Side-chain replacements in a nanobody against a coil-containing protein

The nanobody covers a mostly helical surface of its target, a coil-containing protein, where alanine and leucine side chains lie among polar and acidic ones. All structures and binding effects here are computed, so however plausible they look, none is a measurement.

Target: MATEIKGESMIKVDLQKAKALAHGVRRAKRTEKFAPLDIKATIPGEAVEAENQRQVIRETDQAAQLLIDDAVDVDELKQTLNSL

Starting nanobody: QVQLVESGGGMVQPGGSLRLSCAASGFSFLIFAMSWVRRAPGKGPEWVSTIRPIRSTTDYADSVKGRFTISRDNAKNTLYLQMNSLKPEDTALYYCAKGGITNPYLPDYWGQGTQVTVSS

Backbone model:
Amino acid sequence: MATEIKGESMIKVDLQKAKALAHGVRRAKRTEKFAPLDIKATIPGEAVEAENQRQVIRETDQAAQLLIDDAVDVDELKQTLNSL
Amino acid sequence: QVQLVESGGGMVQPGGSLRLSCAASGFSFLIFAMSWVRRAPGKGPEWVSTIRPIRSTTDYADSVKGRFTISRDNAKNTLYLQMNSLKPEDTALYYCAKGGITNPYLPDYWGQGTQVTVSS
Repeated sequence: MATEIKGESMIKVDLQKAKALAHGVRRAKRTEKFAPLDIKATIPGEAVEAENQRQVIRETDQAAQLLIDDAVDVDELKQTLNSL
Repeated sequence: QVQLVESGGGMVQPGGSLRLSCAASGFSFLIFAMSWVRRAPGKGPEWVSTIRPIRSTTDYADSVKGRFTISRDNAKNTLYLQMNSLKPEDTALYYCAKGGITNPYLPDYWGQGTQVTVSS
């Protein structure tokens, strides 16, 4: 019978690299979303809603960061990033 | 803006079943814990069930274990509560609640609720 052979350190290294890549994607998506709202936040009449939307982005980014750090496999990382 | 809209309540006889739904919008549904909370007449809110994000692990109040099942459809941004073997003491206004980032059991947004009435 074929046995799956995975060294614990090799599996951990692969996941750590995947998490680092996922954080890069997370930060890039955050930057893209903030840019137009940072401009709107300076416009009277639009500032309150823009700040509310920025707060939603901050909350989403913080939740995603925690989920990426706590992920146990790449599928969880993909699910988290696809929600962003 | 975060919106949570519950539906599926109604009147049912003891022993009956209902399925509640909660349509969610305005946030990334997949990455937040979701809960059902109920409020019986003249009482404060009572936690019913929570489903965690990603791994979708579930937790239930002792009073509903084995009778209620929480689930989520992340593709439809919809939370469900299947309620079986309903009892008169399950009569309440049922709320869908979104968990916060640090404590999945501490909701930061609530819907308006859907009424469940269990009586003969």

Numbering runs sequentially along each chain, without an antibody scheme. In the binder's CDR1, S28 hydrogen-bonds to the backbone of target S83, while L30, I31 and F32 rest against the helices. CDR2 places I54 against target L67 and E76, and R55 pairs with target D70 and E76. CDR3 brings I101 and D108 near target E59. Each variant is made from the best design so far, the template, and compared with it.

1. According to the prediction, the F32K variant binds worse than the template. The CDR1 phenylalanine covers target A63, whereas the lysine variant cannot be placed with confidence. An alanine methyl group probably makes a poor partner for a charged side chain. F32 stays.

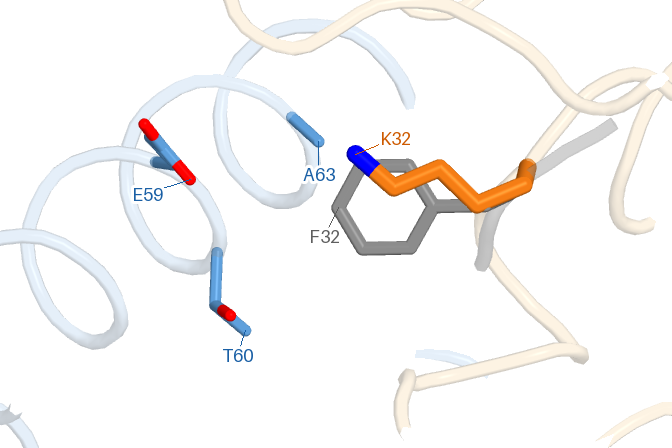
F32K near target E59, T60 and A63, with the old side chain gray, the new one orange and target residues blue. The close-ups each come from a single predicted structure, whose polar contacts are dashed; a bond that most other predictions lack is treated as absent in the text.

2. Where I31Y is made, predicted affinity slips. In CDR1, I31 nestles among target T60, A63, L67 and T80, and no reliable binding position emerges with tyrosine. The ring may be too bulky for that space, so the template keeps isoleucine.

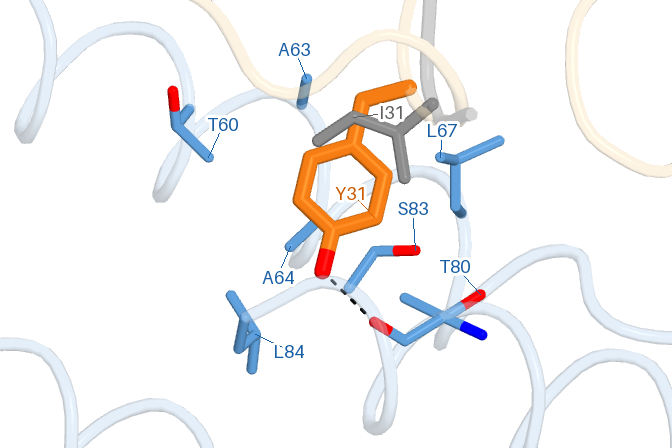
I31Y among target T60, A63, L67 and T80.

3. Modeling suggests that, with I101P, the binder gains a great deal of affinity. Isoleucine in CDR3 touches target E59 and Q62. Proline keeps only E59, but the neighboring binder residue T102 now meets target L66. Proline restricts the backbone and may hold the loop in a shape that suits the helix. This variant becomes the template.

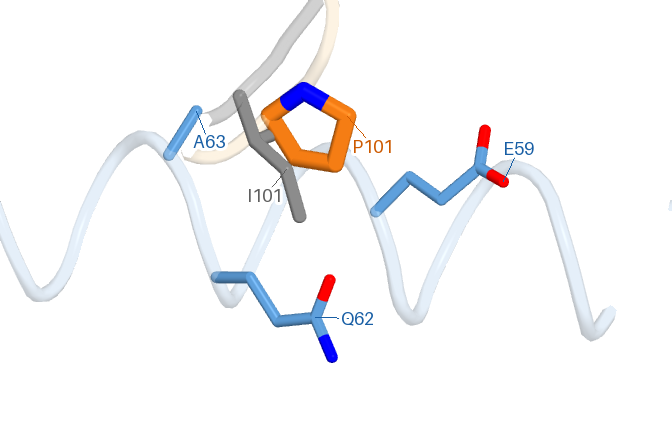
I101P beside target E59, Q62 and A63.

4. Per the model, P101Y probably impairs recognition severely. Proline sits against target E59, while the tyrosine variant has no dependable placement. Added bulk, a looser CDR3 backbone or both could be responsible. P101 is retained.

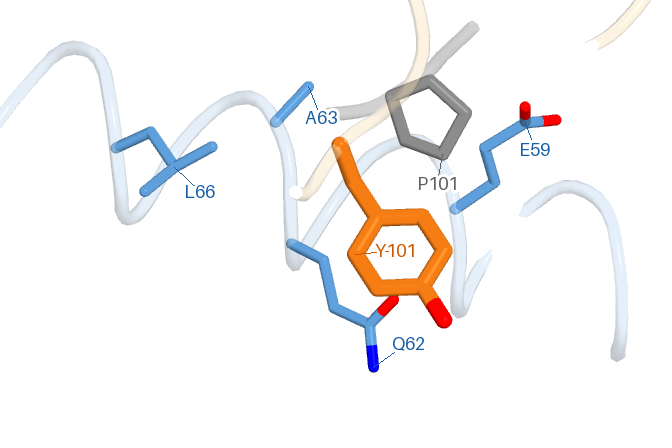
P101Y beside target E59, Q62, A63 and L66.

5. The I54K variant is expected to lose much of its affinity. The CDR2 isoleucine lies against target L67 and E76, and with lysine the model finds no convincing complex. Although E76 offers an opposite charge, nonpolar cover for L67 seems to matter more. The template is unchanged.

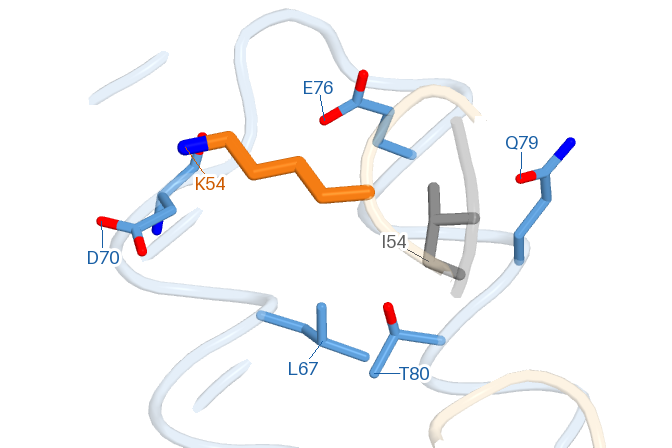
I54K near target L67, D70 and E76.

6. The prediction has the I54L variant binding about as well as the template. Leucine keeps the contacts with target L67 and E76 and adds Q79, but binder R55 loses its salt bridge to target D70. The two effects may cancel in this exchange of similar hydrophobic residues. Leucine is not carried forward.

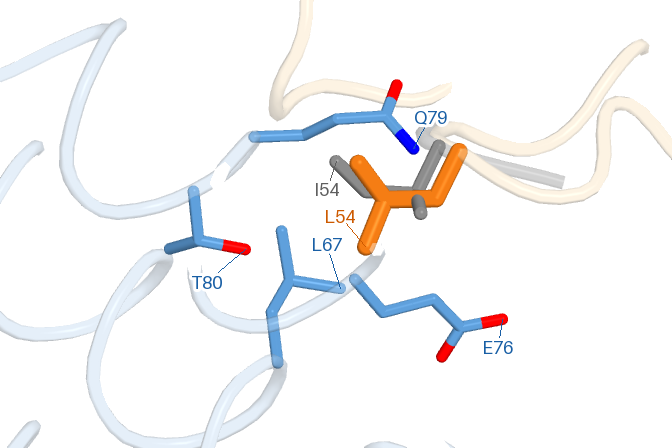
I54L against target L67, E76, Q79 and T80.

7. With R52L, computed affinity falls. Neither arginine nor leucine at this CDR2 position holds a lasting contact with the target, so the contacts do not explain the loss. R52 might help shape the loop or complement the target's negative charge from a distance. It stays in place.

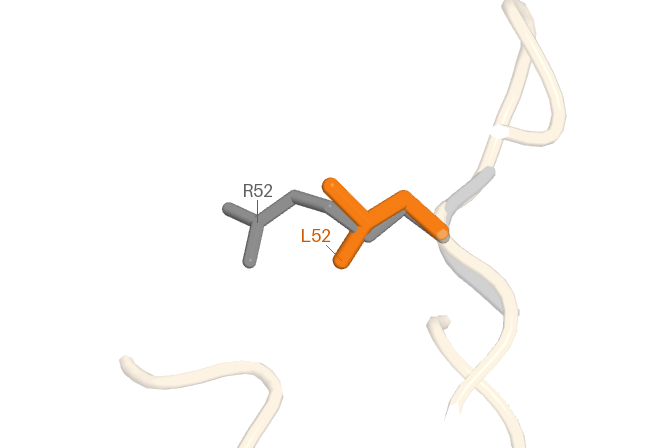
R52L, with no target residue close enough to be drawn.

8. Modeling indicates that L30K costs the binder a large amount of affinity. The CDR1 leucine leans on target Q79 and S83, and the lysine variant yields no trustworthy arrangement. Those partners are polar, yet the contact probably depends on leucine's shape and nonpolar surface. The template keeps L30.

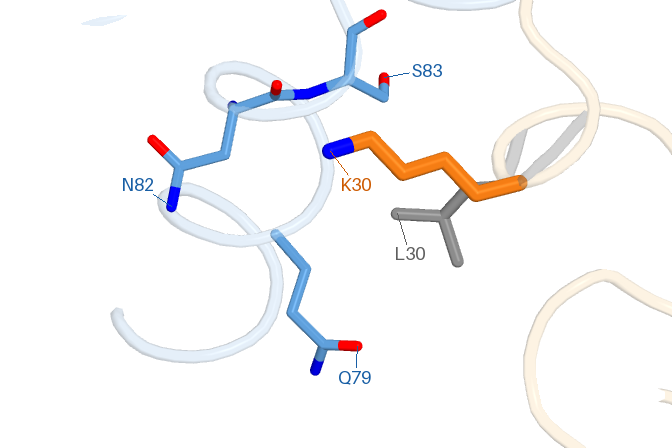
L30K, with the variant laid onto the earlier design's pose, near target Q79, N82 and S83.

9. Per the model, I54F probably enhances recognition of the target. Phenylalanine retains target L67 and E76 and reaches Q79. Elsewhere, binder R55 gains contact with target V72, while binder I31 lets go of target T80. Leucine also reaches Q79 without a net benefit, so the broad nonpolar ring may be what helps. F54 joins P101 in the template.

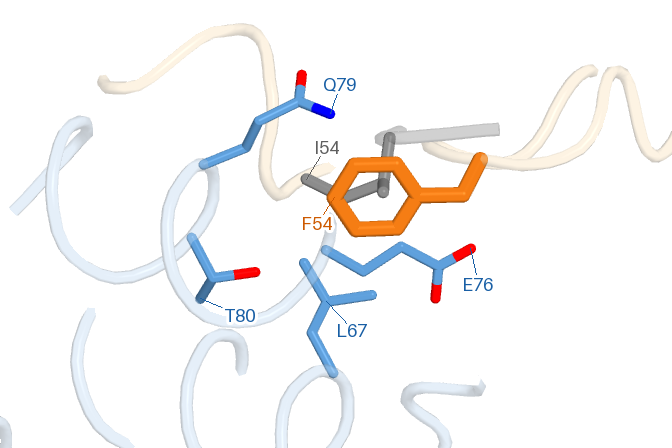
I54F against target L67, E76, Q79 and T80.

10. On this template, the I31Y variant is expected to lose affinity heavily. I31 now touches target T60, A63 and L67, and tyrosine again leaves the binder's position uncertain. The replacements in CDR2 and CDR3 apparently make no room for a ring here. I31 remains.

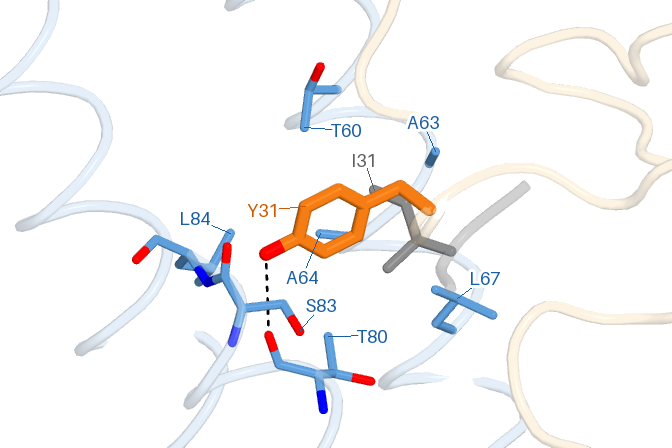
I31Y among target T60, A63, A64 and L67.

11. According to the prediction, the L30T variant binds far worse than the template. Leucine contacts target Q79 and S83, whereas threonine only grazes S83 and is probably too short to fill the gap. Binder I31 regains target T80, but binder R55 loses its hydrogen bond to the backbone of target D70. The replacement is dropped.

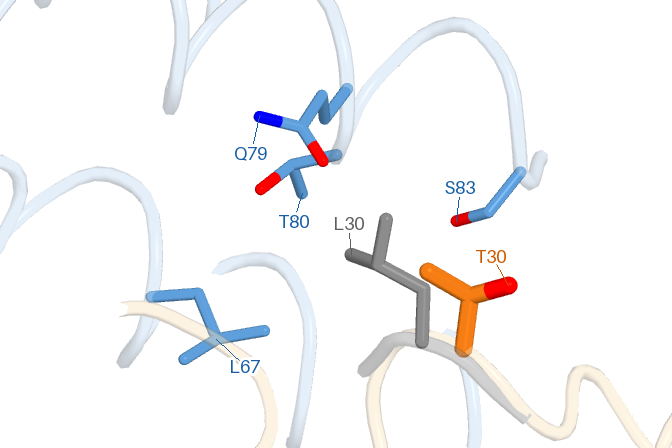
L30T near target Q79, T80 and S83.

12. Where F54H is made, modeled affinity drops sharply. Histidine still meets target L67 and E76 and forms a hydrogen bond to T80, but gives up Q79. Binder I31 also picks up target T80, while binder R55 loses its bond to the target D70 backbone. The new hydrogen bond seems poor compensation for a smaller, more polar ring. F54 stays.

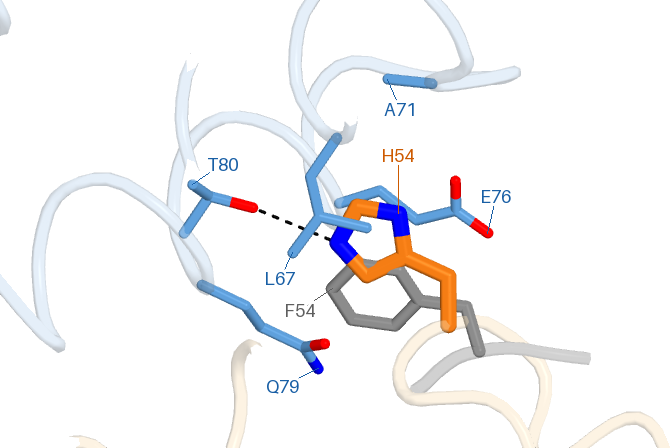
F54H beside target L67, E76, Q79 and T80.

13. Modeling suggests that, upon R55K, the binder loses much of its affinity. This CDR2 arginine hydrogen-bonds to the backbone of target D70, rests on V72 and forms a salt bridge with E76. Lysine merely brushes V72 and E76, although binder F54 gains target T80. The charge is the same, so arginine's reach and flat, hydrogen-bonding guanidinium group probably make the difference. R55 is kept.

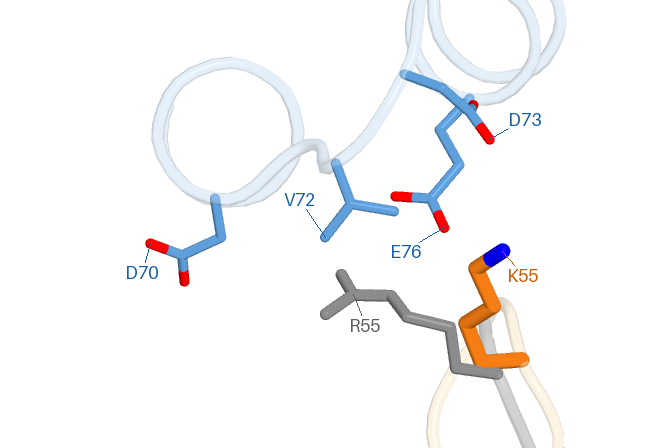
R55K near target D70, V72 and E76.

14. By the model's account, I31W probably does serious harm to recognition. Isoleucine fits against target T60, A63 and L67, but no credible complex appears with tryptophan. Together with the tyrosine results, this suggests a site too tight for large aromatics. The template is unchanged.

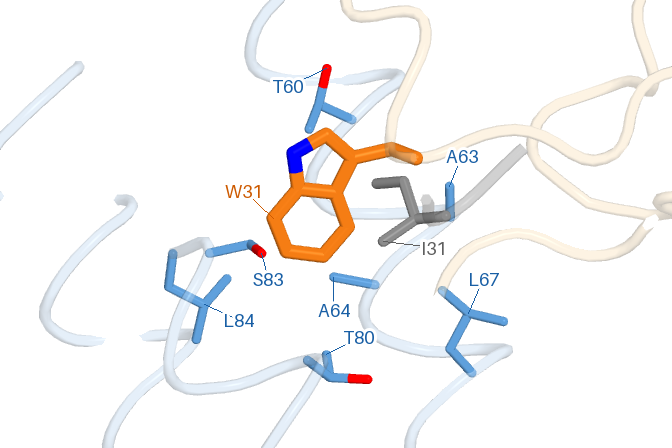
I31W among target T60, A63, A64 and L67.

15. The L30I variant is predicted to lose affinity. Isoleucine only skims target Q79 and S83, where leucine sits firmly. Binder I31 trades target T60 and A63 for T80, and binder R55 loses its hydrogen bond to the target D70 backbone. Like threonine, isoleucine branches next to the backbone, which may unsettle the fit of CDR1. L30 remains.

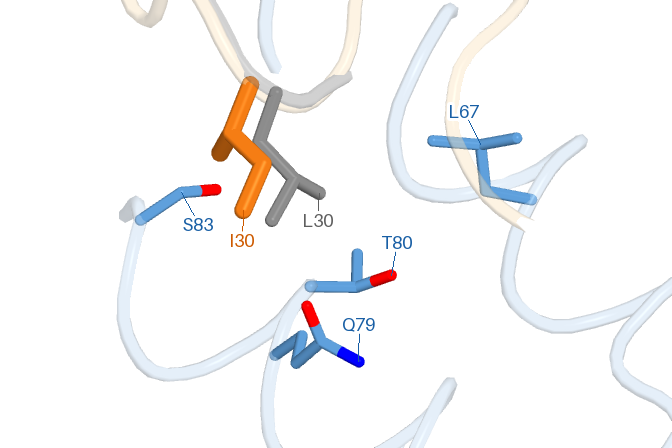
L30I near target L67, Q79, T80 and S83.

16. In the prediction, the P101L variant binds far worse than the template. Leucine adds target Q62 and A63 to proline's contact with E59, yet binder R55 loses its bond to the target D70 backbone. As isoleucine and tyrosine also fare worse than proline, compactness or loop shape probably outweighs extra contact here. P101 stays.

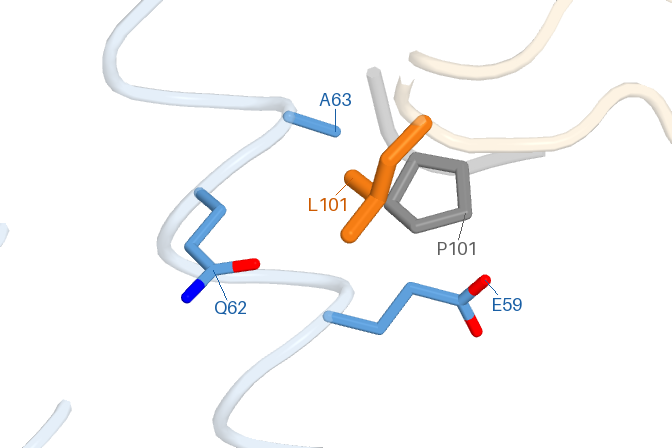
P101L beside target E59, Q62 and A63.

17. With F32L, computed affinity falls steeply. Phenylalanine lies over target A63, and the leucine variant cannot be positioned reliably. Since both lysine and leucine fall short, this position seems to need the size or flatness of the ring as well as its nonpolar character. F32 is retained.

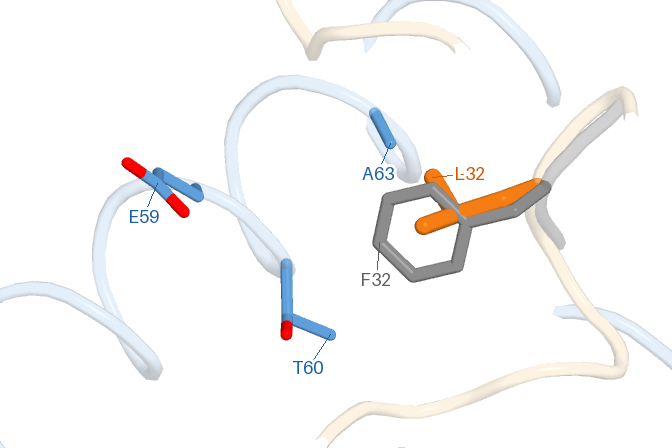
F32L near target E59, T60 and A63.

18. Modeling suggests that, with T57R, the binder gains affinity. The CDR2 threonine has no persistent contact with the target, whereas arginine forms a salt bridge with target D70. Its length and positive charge probably let it use an acidic group beyond threonine's reach. This variant becomes the template.

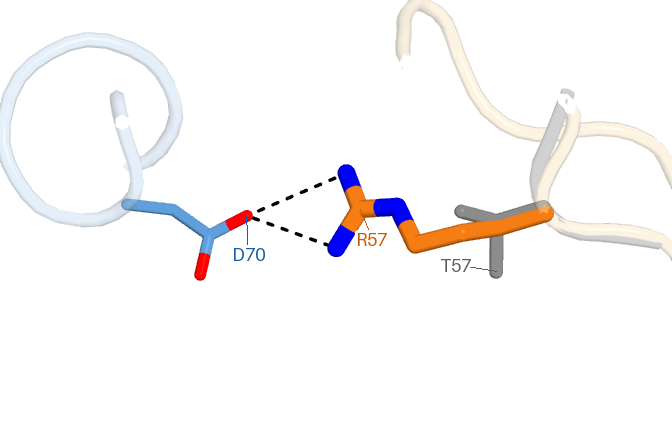
T57R beside target D70.

The best design overall combines I101P, I54F and T57R. It is predicted to bind far better than the starting nanobody, with moderate confidence in the modeled interface.

Final nanobody: QVQLVESGGGMVQPGGSLRLSCAASGFSFLIFAMSWVRRAPGKGPEWVSTIRPFRSRTDYADSVKGRFTISRDNAKNTLYLQMNSLKPEDTALYYCAKGGPTNPYLPDYWGQGTQVTVSS

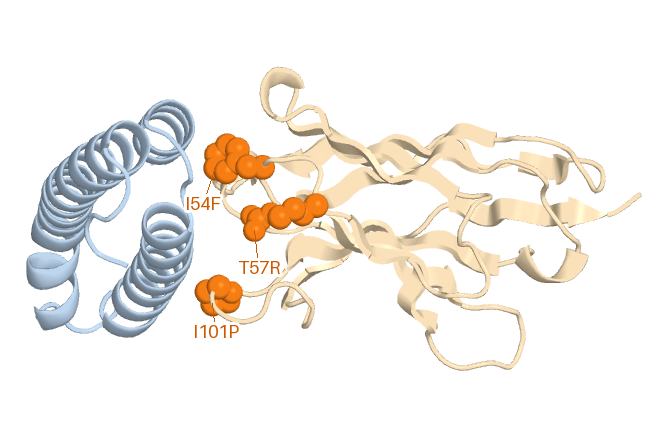
The whole final complex, with the target pale blue, the binder pale orange and the side chains that differ from the start as orange spheres.

For this target, the predictions favor a closely fitted hydrophobic center. Binder I31 supplies a compact side chain against target T60, A63, A64 and L67, and binder F32 lays a ring over target A63. Binder F54 spreads a nonpolar ring across target L67, E76 and Q79, while leucine is the best residue tried at binder position 30, next to target Q79. Binder S28 on target S83 and binder P53 on target L67 also take part, though neither is varied.

Around that center, the predictions favor arginines in CDR2, with R55 engaging target D70, V72 and E76, R57 pairing with target D70, and R52 retained despite its lack of steady contact. In CDR3 they favor proline at 101 against target E59, with binder T102 on target L66. They argue against lysine at binder positions 30, 32, 54 and 55, large aromatics at 31, threonine or isoleucine at 30, leucine at 32 or 52, histidine at 54, and bulkier residues in place of P101.